# Mutating a helical minibinder against a Gp36 family phage protein

The target, a Gp36 family phage protein from Luteibacter: MQITAAQLVTRFGAEEIAAIAVPKWLDPLTPDQMSAAANGDDLSQWADAAKLSAQSALSRIETVSGRAATELAYYLRFRAPTADAPVWLPDDTLELARYHLYDAAGNADSTVRLRYQDVIKRLKALMDEDAANGVSEGDKGGAPVVISNPRVFSRNTLRRW

The starting 63-residue minibinder: SKKEKRKALLDIFIKMTEKIVAKYAKMMAKAEKEGNMEKYEELKKDYQEIMALLQKFKIMRAQ

The two are predicted to dock like this:
Amino acid sequence: MQITAAQLVTRFGAEEIAAIAVPKWLDPLTPDQMSAAANGDDLSQWADAAKLSAQSALSRIETVSGRAATELAYYLRFRAPTADAPVWLPDDTLELARYHLYDAAGNADSTVRLRYQDVIKRLKALMDEDAANGVSEGDKGGAPVVISNPRVFSRNTLRRW
Amino acid sequence: SKKEKRKALLDIFIKMTEKIVAKYAKMMAKAEKEGNMEKYEELKKDYQEIMALLQKFKIMRAQ
Repeated sequence: MQITAAQLVTRFGAEEIAAIAVPKWLDPLTPDQMSAAANGDDLSQWADAAKLSAQSALSRIETVSGRAATELAYYLRFRAPTADAPVWLPDDTLELARYHLYDAAGNADSTVRLRYQDVIKRLKALMDEDAANGVSEGDKGGAPVVISNPRVFSRNTLRRW
Repeated sequence: SKKEKRKALLDIFIKMTEKIVAKYAKMMAKAEKEGNMEKYEELKKDYQEIMALLQKFKIMRAQ
């Protein structure tokens, strides 16, 4: 699942995302500037300081999106490649990335941690359910024939951990 | 060209980031001289992140 800066801005608002994505040692971005950067607008006319802040914010978002993706892959490791994503997963994925932005900014408070914990509880419940279904499949014909890590499709949704 | 514009922008980013590195090095030296090791460690964490950003721009520039 791919997490983008545009998705984060749409879900949580440009003001919040700018506050946690722009490093504190750089000039802040206005909400309009954060939106423009997140949407891939042409920034060629911006002051160099604003360009630096935008590039740095997008880089931080990319890093935390990678952390969220790795975290998701752990909790989804027993999920069948053909299974439909739960309807709640896209929103919870964005919550994971937001938590990691707060953590990177040094601003993660108790409220942000509680929301993160709720996401982890749902992911863990899904993982436990998927693992139990794998045991049932194993009872029908034994363990899955191939447990591959890595495989040819390692960069697609058919990968098992 | 687009490549020349990108390289020129990265040169600007490198210079701006180097100034921030120098600023943080001075603040760290002051904190250490004053014995404020709590502030020193806080600044060092930021300094390391700024250095990582600088290195990223230099790698991009060399490409």

The target's site combined a loop carrying Lys24 and Trp25 with a helical surface running from Asp48 through Leu52 to Arg60. The binder began with two helices against it: the first contributed Ile12, Phe13, Met16, Ile20 and Tyr24, and the second Asp46, Glu49, Ile50, Leu53, Lys56 and Phe57.

All structures came from models, and their effects on binding were predicted, not measured. Every mutation was in the binder, and each variant was built on the running best and compared with it.

## p.Phe13Gln, p.Asp46Lys and p.Lys56Ser

Computed binding went down sharply with this trio, and no reliable pose emerged. Phe13 had rested against target Lys51, Leu52 and Gln55, Asp46 had paired with target Lys24, and Lys56 had hydrogen-bonded to target Ser59. Losing a ring, reversing a charge or shortening a side chain could each have hurt.

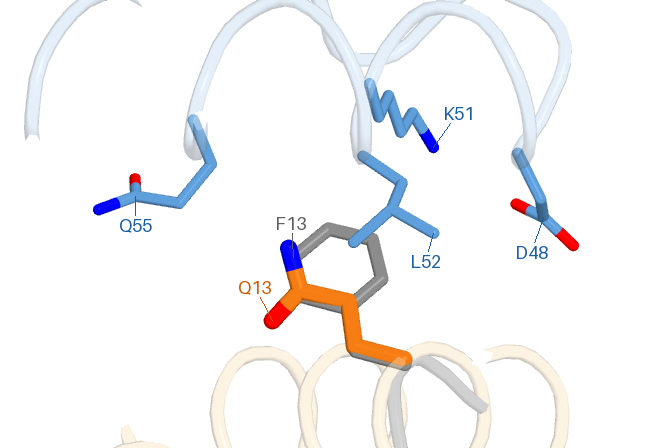
p.Phe13Gln overlaid on the earlier pose near target Lys51, Leu52 and Gln55, with the old side chain gray, the new orange and target residues blue. Dashes in these pictures mark polar contacts in a single prediction; a bond that most other predictions lack is treated as absent in the text.

## p.Ile50Tyr

This variant ranked far lower. Ile50 had packed against target Trp25, and with tyrosine the binder could not be placed confidently. A large, rigid ring probably did not fit there.

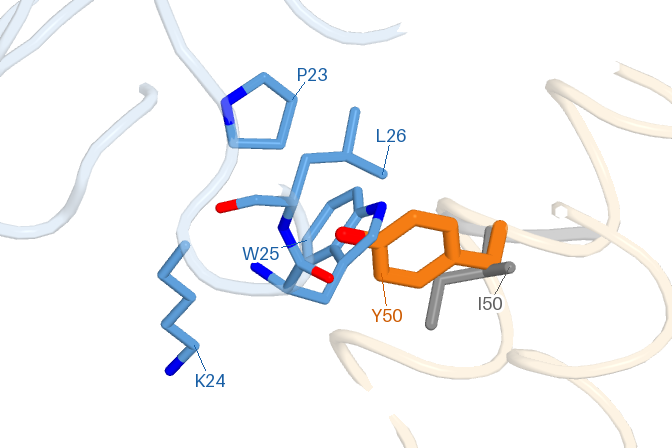
p.Ile50Tyr overlaid on the earlier pose beside target Trp25.

## p.Ile20Met, p.Tyr24Leu and p.Phe57Ser

These three were expected to reduce affinity greatly, and the pose became uncertain. Ile20 and Tyr24 had touched target Trp25, while Phe57 had covered target Leu52 and Gln55, so both hydrophobic patches were altered at once.

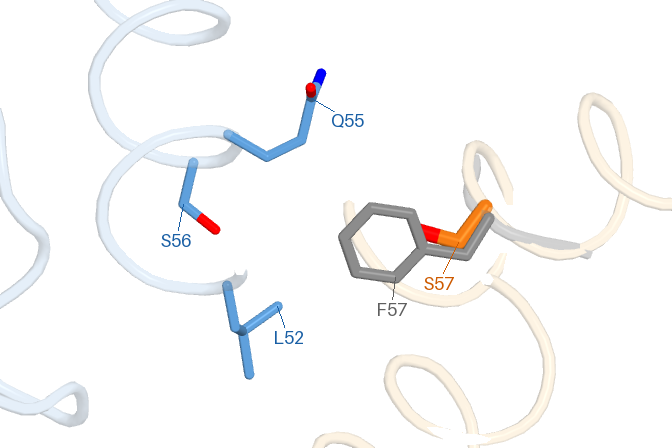
p.Phe57Ser overlaid on the earlier pose near target Leu52, Gln55 and Ser56.

## p.Leu9Arg

Computed binding hardly moved with p.Leu9Arg. Leucine in the first helix had only grazed target Lys51. Arginine packed against it but brought positive charges together, and the two effects may have cancelled.

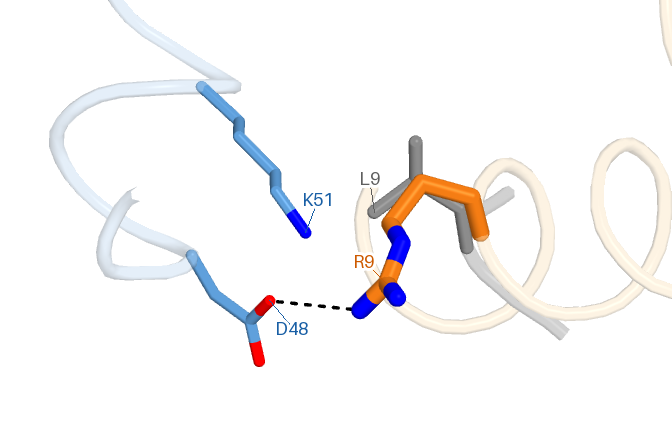
p.Leu9Arg near target Asp48 and Lys51.

## p.Glu49Arg

The Arg49 variant was predicted to bind far more weakly. Glutamate had touched target Trp25 and formed a salt bridge with target Arg60. Arginine kept the former contact but lost the bridge, and the binder shifted, plausibly because repulsion replaced attraction.

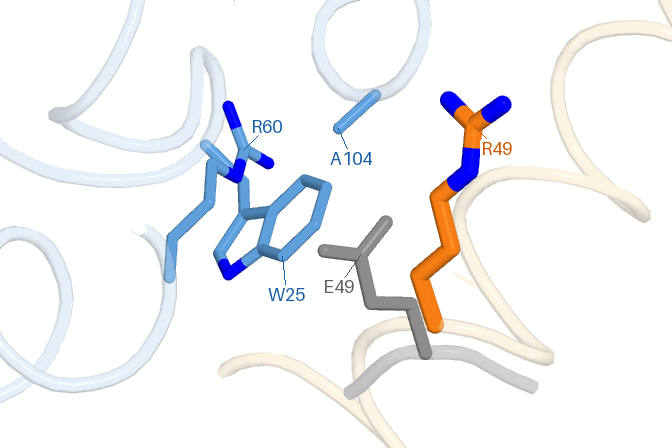
p.Glu49Arg with target Trp25, Arg60 and Ala104.

## p.Met16Ala and p.Glu49Asp

This pair ranked lower. Met16 had packed against target Asp48, Ala49 and Leu52, whereas alanine just brushed Leu52. Asp49 retained the negative charge but lost the bridge to target Arg60 and most contact with Trp25, apparently lacking the reach. Either shortening could have been responsible.

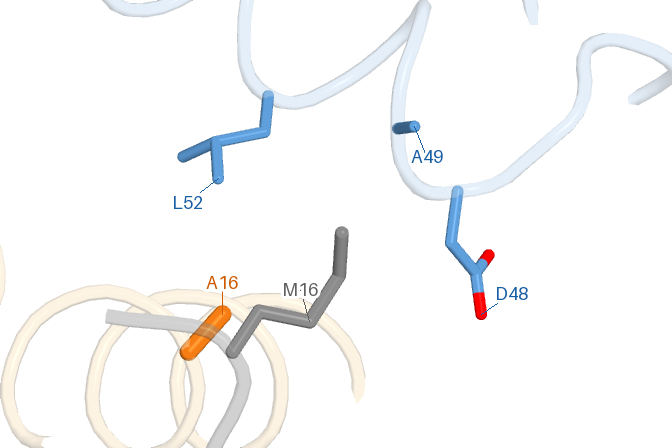
p.Met16Ala with target Asp48, Ala49 and Leu52.

## p.Tyr24Leu

On its own, p.Tyr24Leu was expected to give a weaker binder. Leucine still met target Trp25, which gained contacts with binder Met27, Leu43 and Asp46 but lost Glu49. A flat ring may suit the tryptophan better than a branched chain.

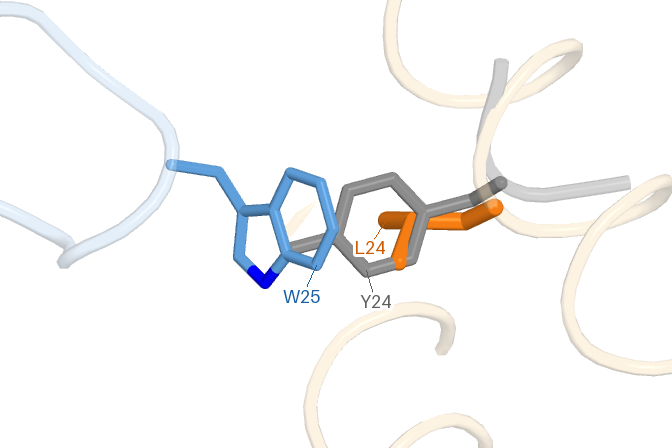
p.Tyr24Leu against target Trp25.

## p.Phe13Thr

Computed binding went down with p.Phe13Thr. Phenylalanine had spanned target Lys51, Leu52 and Gln55; threonine reached only Leu52, which binder Phe57 stopped touching. New contacts elsewhere, including a salt bridge from binder Lys5 to target Asp42, apparently could not replace the ring's broad packing.

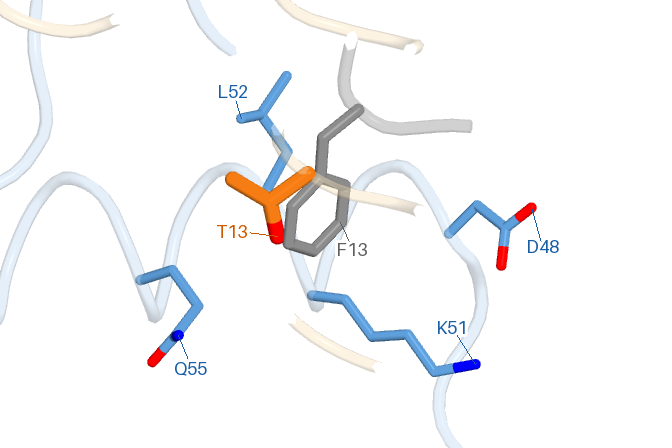
p.Phe13Thr with target Asp48, Lys51, Leu52 and Gln55.

## p.Ile12Asn, p.Phe13Gln and p.Glu49Trp

This combination ranked much lower and yielded no dependable pose. It replaced Ile12, which had leaned on target Asp48, and removed both the Phe13 ring and the Glu49 charge. The earlier single mutations made those last two the likelier causes.

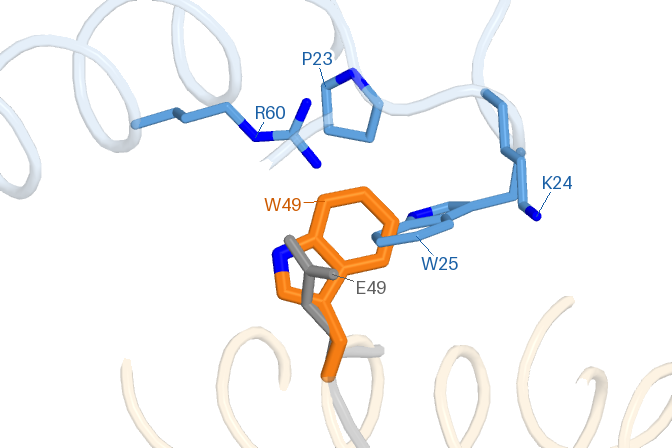
p.Glu49Trp overlaid on the earlier pose near target Trp25 and Arg60.

## p.Met16Phe, p.Asp46Trp and p.Ile50Phe

A far weaker binder was expected from these mutations, with no trustworthy placement on the target. Rings at positions 46 and 50 may have crowded target Trp25, as might Phe16 near target Leu52. The acidic partner of target Lys24 was also gone.

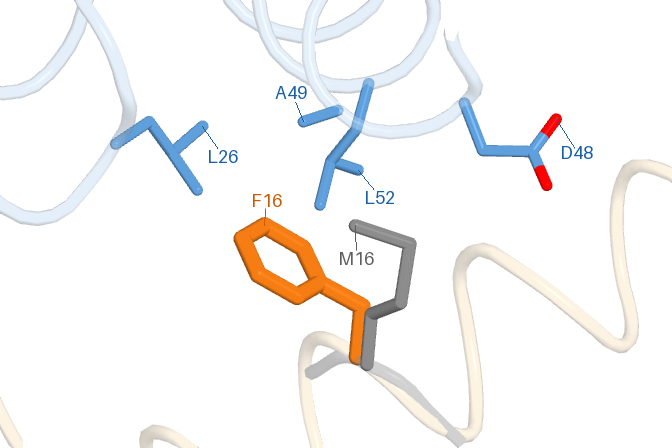
p.Met16Phe overlaid on the earlier pose near target Leu26, Asp48, Ala49 and Leu52.

## p.Val21Ala

With p.Val21Ala, computed binding went up, and the variant became the running best. Neither residue touched the target consistently, so contacts did not explain the gain. Alanine favors helices more than valine does, which may have steadied the first helix.

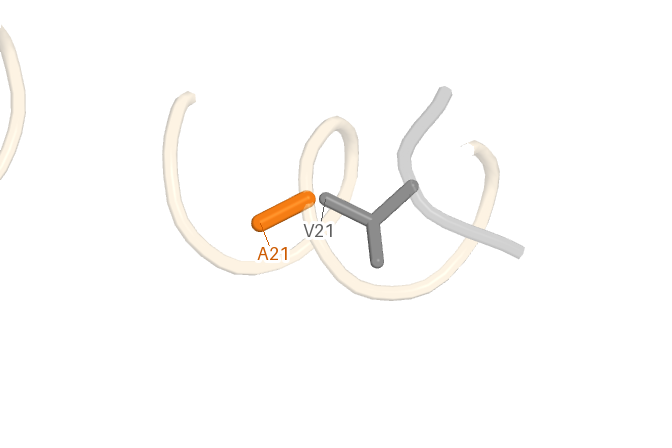
p.Val21Ala, with no target residue close enough to draw.

## p.Ile12Pro, p.Asp46Thr and p.Leu53Ile

Together these were predicted to bind much more weakly. Pro12 nearly lost touch with target Asp48 and may have distorted the first helix. Thr46 stayed against target Trp25 but gave up the salt bridge to Lys24. Position 53, which also met Trp25 in the running best, kept that contact.

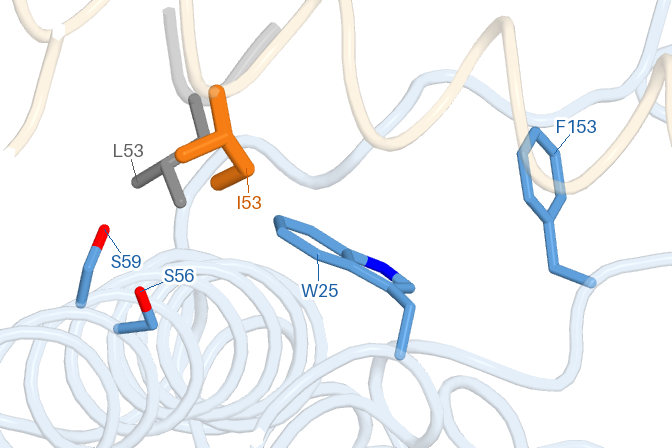
p.Leu53Ile with target Trp25, Ser56, Ser59 and Phe153.

## p.Arg6Ser, p.Tyr24Phe and p.Gln63Met

This variant ranked about level with the running best. Positions 6 and 63 had no lasting target contact before or after. Phe24 preserved the packing against target Trp25, although binder Ile20 lost its own.

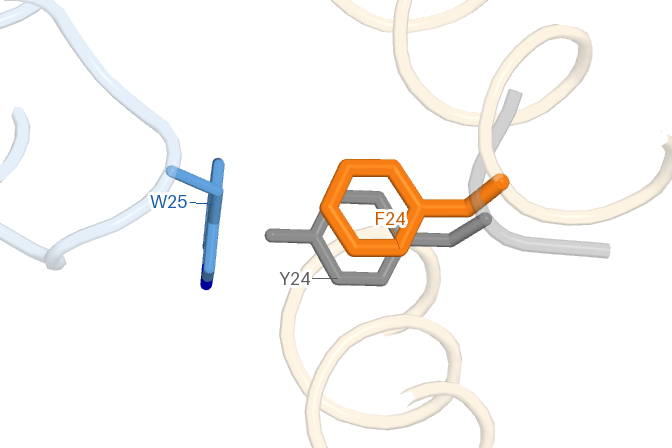
p.Tyr24Phe, from the triple variant, against target Trp25.

## p.Tyr24Phe

Alone, p.Tyr24Phe left predicted affinity essentially unchanged and was not kept. Both rings lay against target Trp25. Given the decline with leucine, the ring seemed to matter and the hydroxyl to be dispensable.

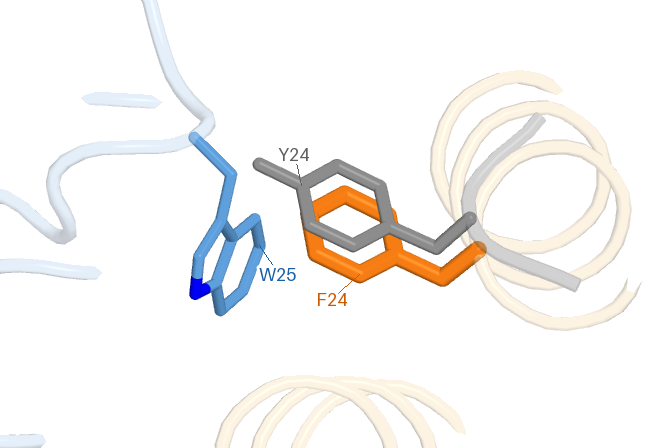
p.Tyr24Phe alone against target Trp25.

## p.Ile12Thr, p.Glu41Asn and p.Ile50Met

These mutations were expected to enhance affinity, and all three were carried forward. Thr12 still touched target Asp48, Met50 still touched target Trp25, and position 41 remained without a steady partner. A polar residue may have suited the aspartate, or flexible methionine the tryptophan, but neither was tested alone.

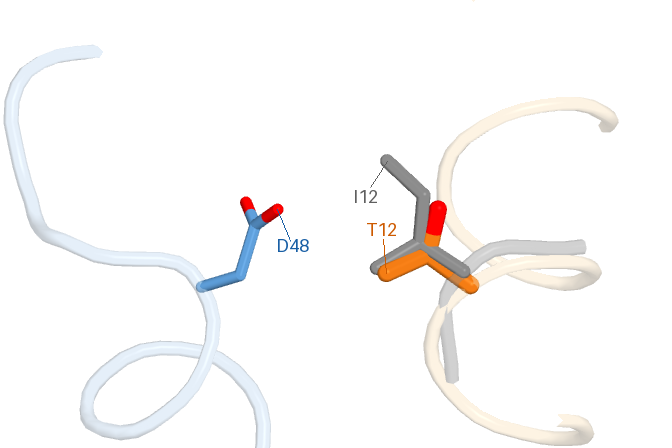
p.Ile12Thr beside target Asp48.

## p.Asp11Ser

p.Asp11Ser made no real difference to computed binding, so the running best stood. Neither side chain engaged the target. Binder Leu9 picked up target Trp161, and binder Leu10 and Met60 picked up target Leu158, without evident benefit.

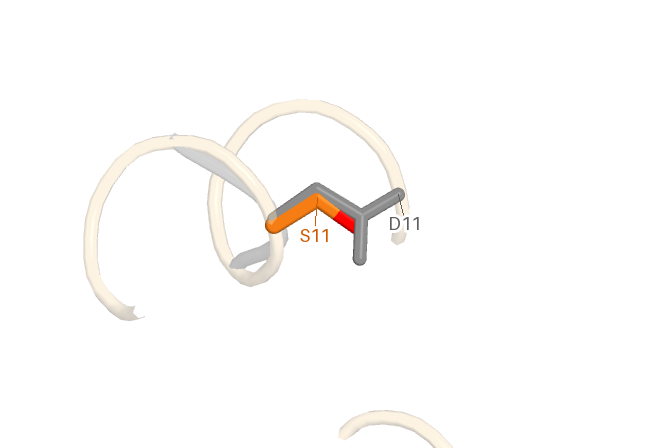
p.Asp11Ser, with the old binder overlaid on the new pose and no target residue close enough to draw.

## p.Thr12Ile, p.Ile20Pro and p.Met50Ile

Computed binding went down for this set. Position 12 stayed against target Asp48, and positions 20 and 50 against target Trp25, so the contacts offered no explanation. Proline may have strained the first helix, or restoring the two isoleucines may have undone the earlier gain.

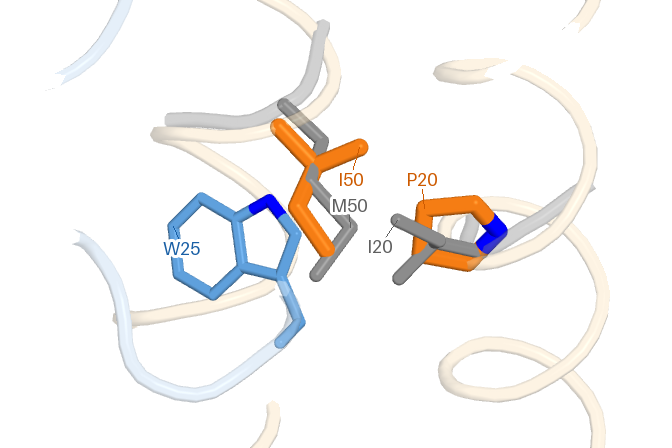
p.Ile20Pro and p.Met50Ile around target Trp25, with the old binder overlaid on the new pose.

## p.Thr12Lys and p.Met16Ala

This variant was predicted to bind more tightly and became the running best. Lys12 turned simple packing against target Asp48 into a salt bridge, while Ala16 again only brushed target Leu52. Binder Lys45 also gained a hydrogen bond to the backbone of target Asp103 and contact with Ala104. The new polar contacts may have outweighed the lost methionine packing, though neither mutation was isolated.

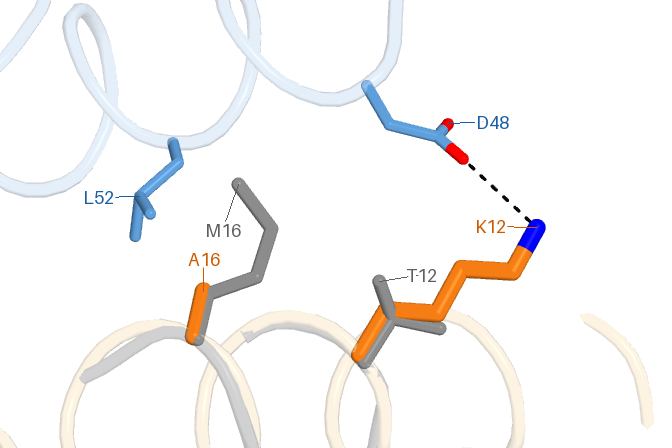
p.Thr12Lys and p.Met16Ala with target Asp48 and Leu52, the old binder overlaid on the new pose.

## What the predictions favor at this site

The best design overall: SKKEKRKALLDKFIKATEKIAAKYAKMMAKAEKEGNMEKYNELKKDYQEMMALLQKFKIMRAQ

It carried p.Ile12Lys, p.Met16Ala, p.Val21Ala, p.Glu41Asn and p.Ile50Met, ranked far higher than the start, and had a confidently modelled interface.

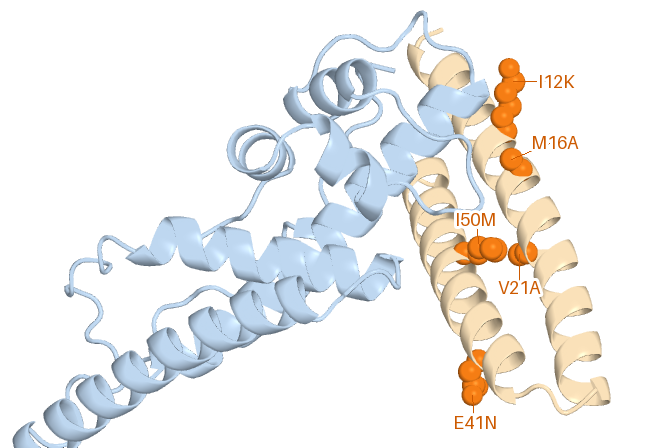
The final complex, with the target pale blue, the binder pale orange and side chains differing from the start as orange spheres.

The predictions favored hydrophobic cover for two target patches. Trp25 was surrounded by binder Ile20, an aromatic ring at 24 and methionine or isoleucine at 50. Leu52 and Gln55 were covered by binder Phe13 and Phe57, with direct evidence for the ring only at 13.

Around these, the predictions favored complementary charges: binder Glu49 for target Arg60 and, on evidence from combined mutations, Asp46 for target Lys24 and Lys12 for target Asp48. Binder Lys56 also paired with target Glu62 in the final model. Away from the interface, alanine was preferred to valine at binder position 21.

The changes to avoid in the binder were a positive charge at 49, tyrosine at 50, and trading the rings at 13 or 24 for smaller side chains. Prolines in the first helix and replacements of Asp46 also warranted caution, having appeared only in combinations that ranked lower.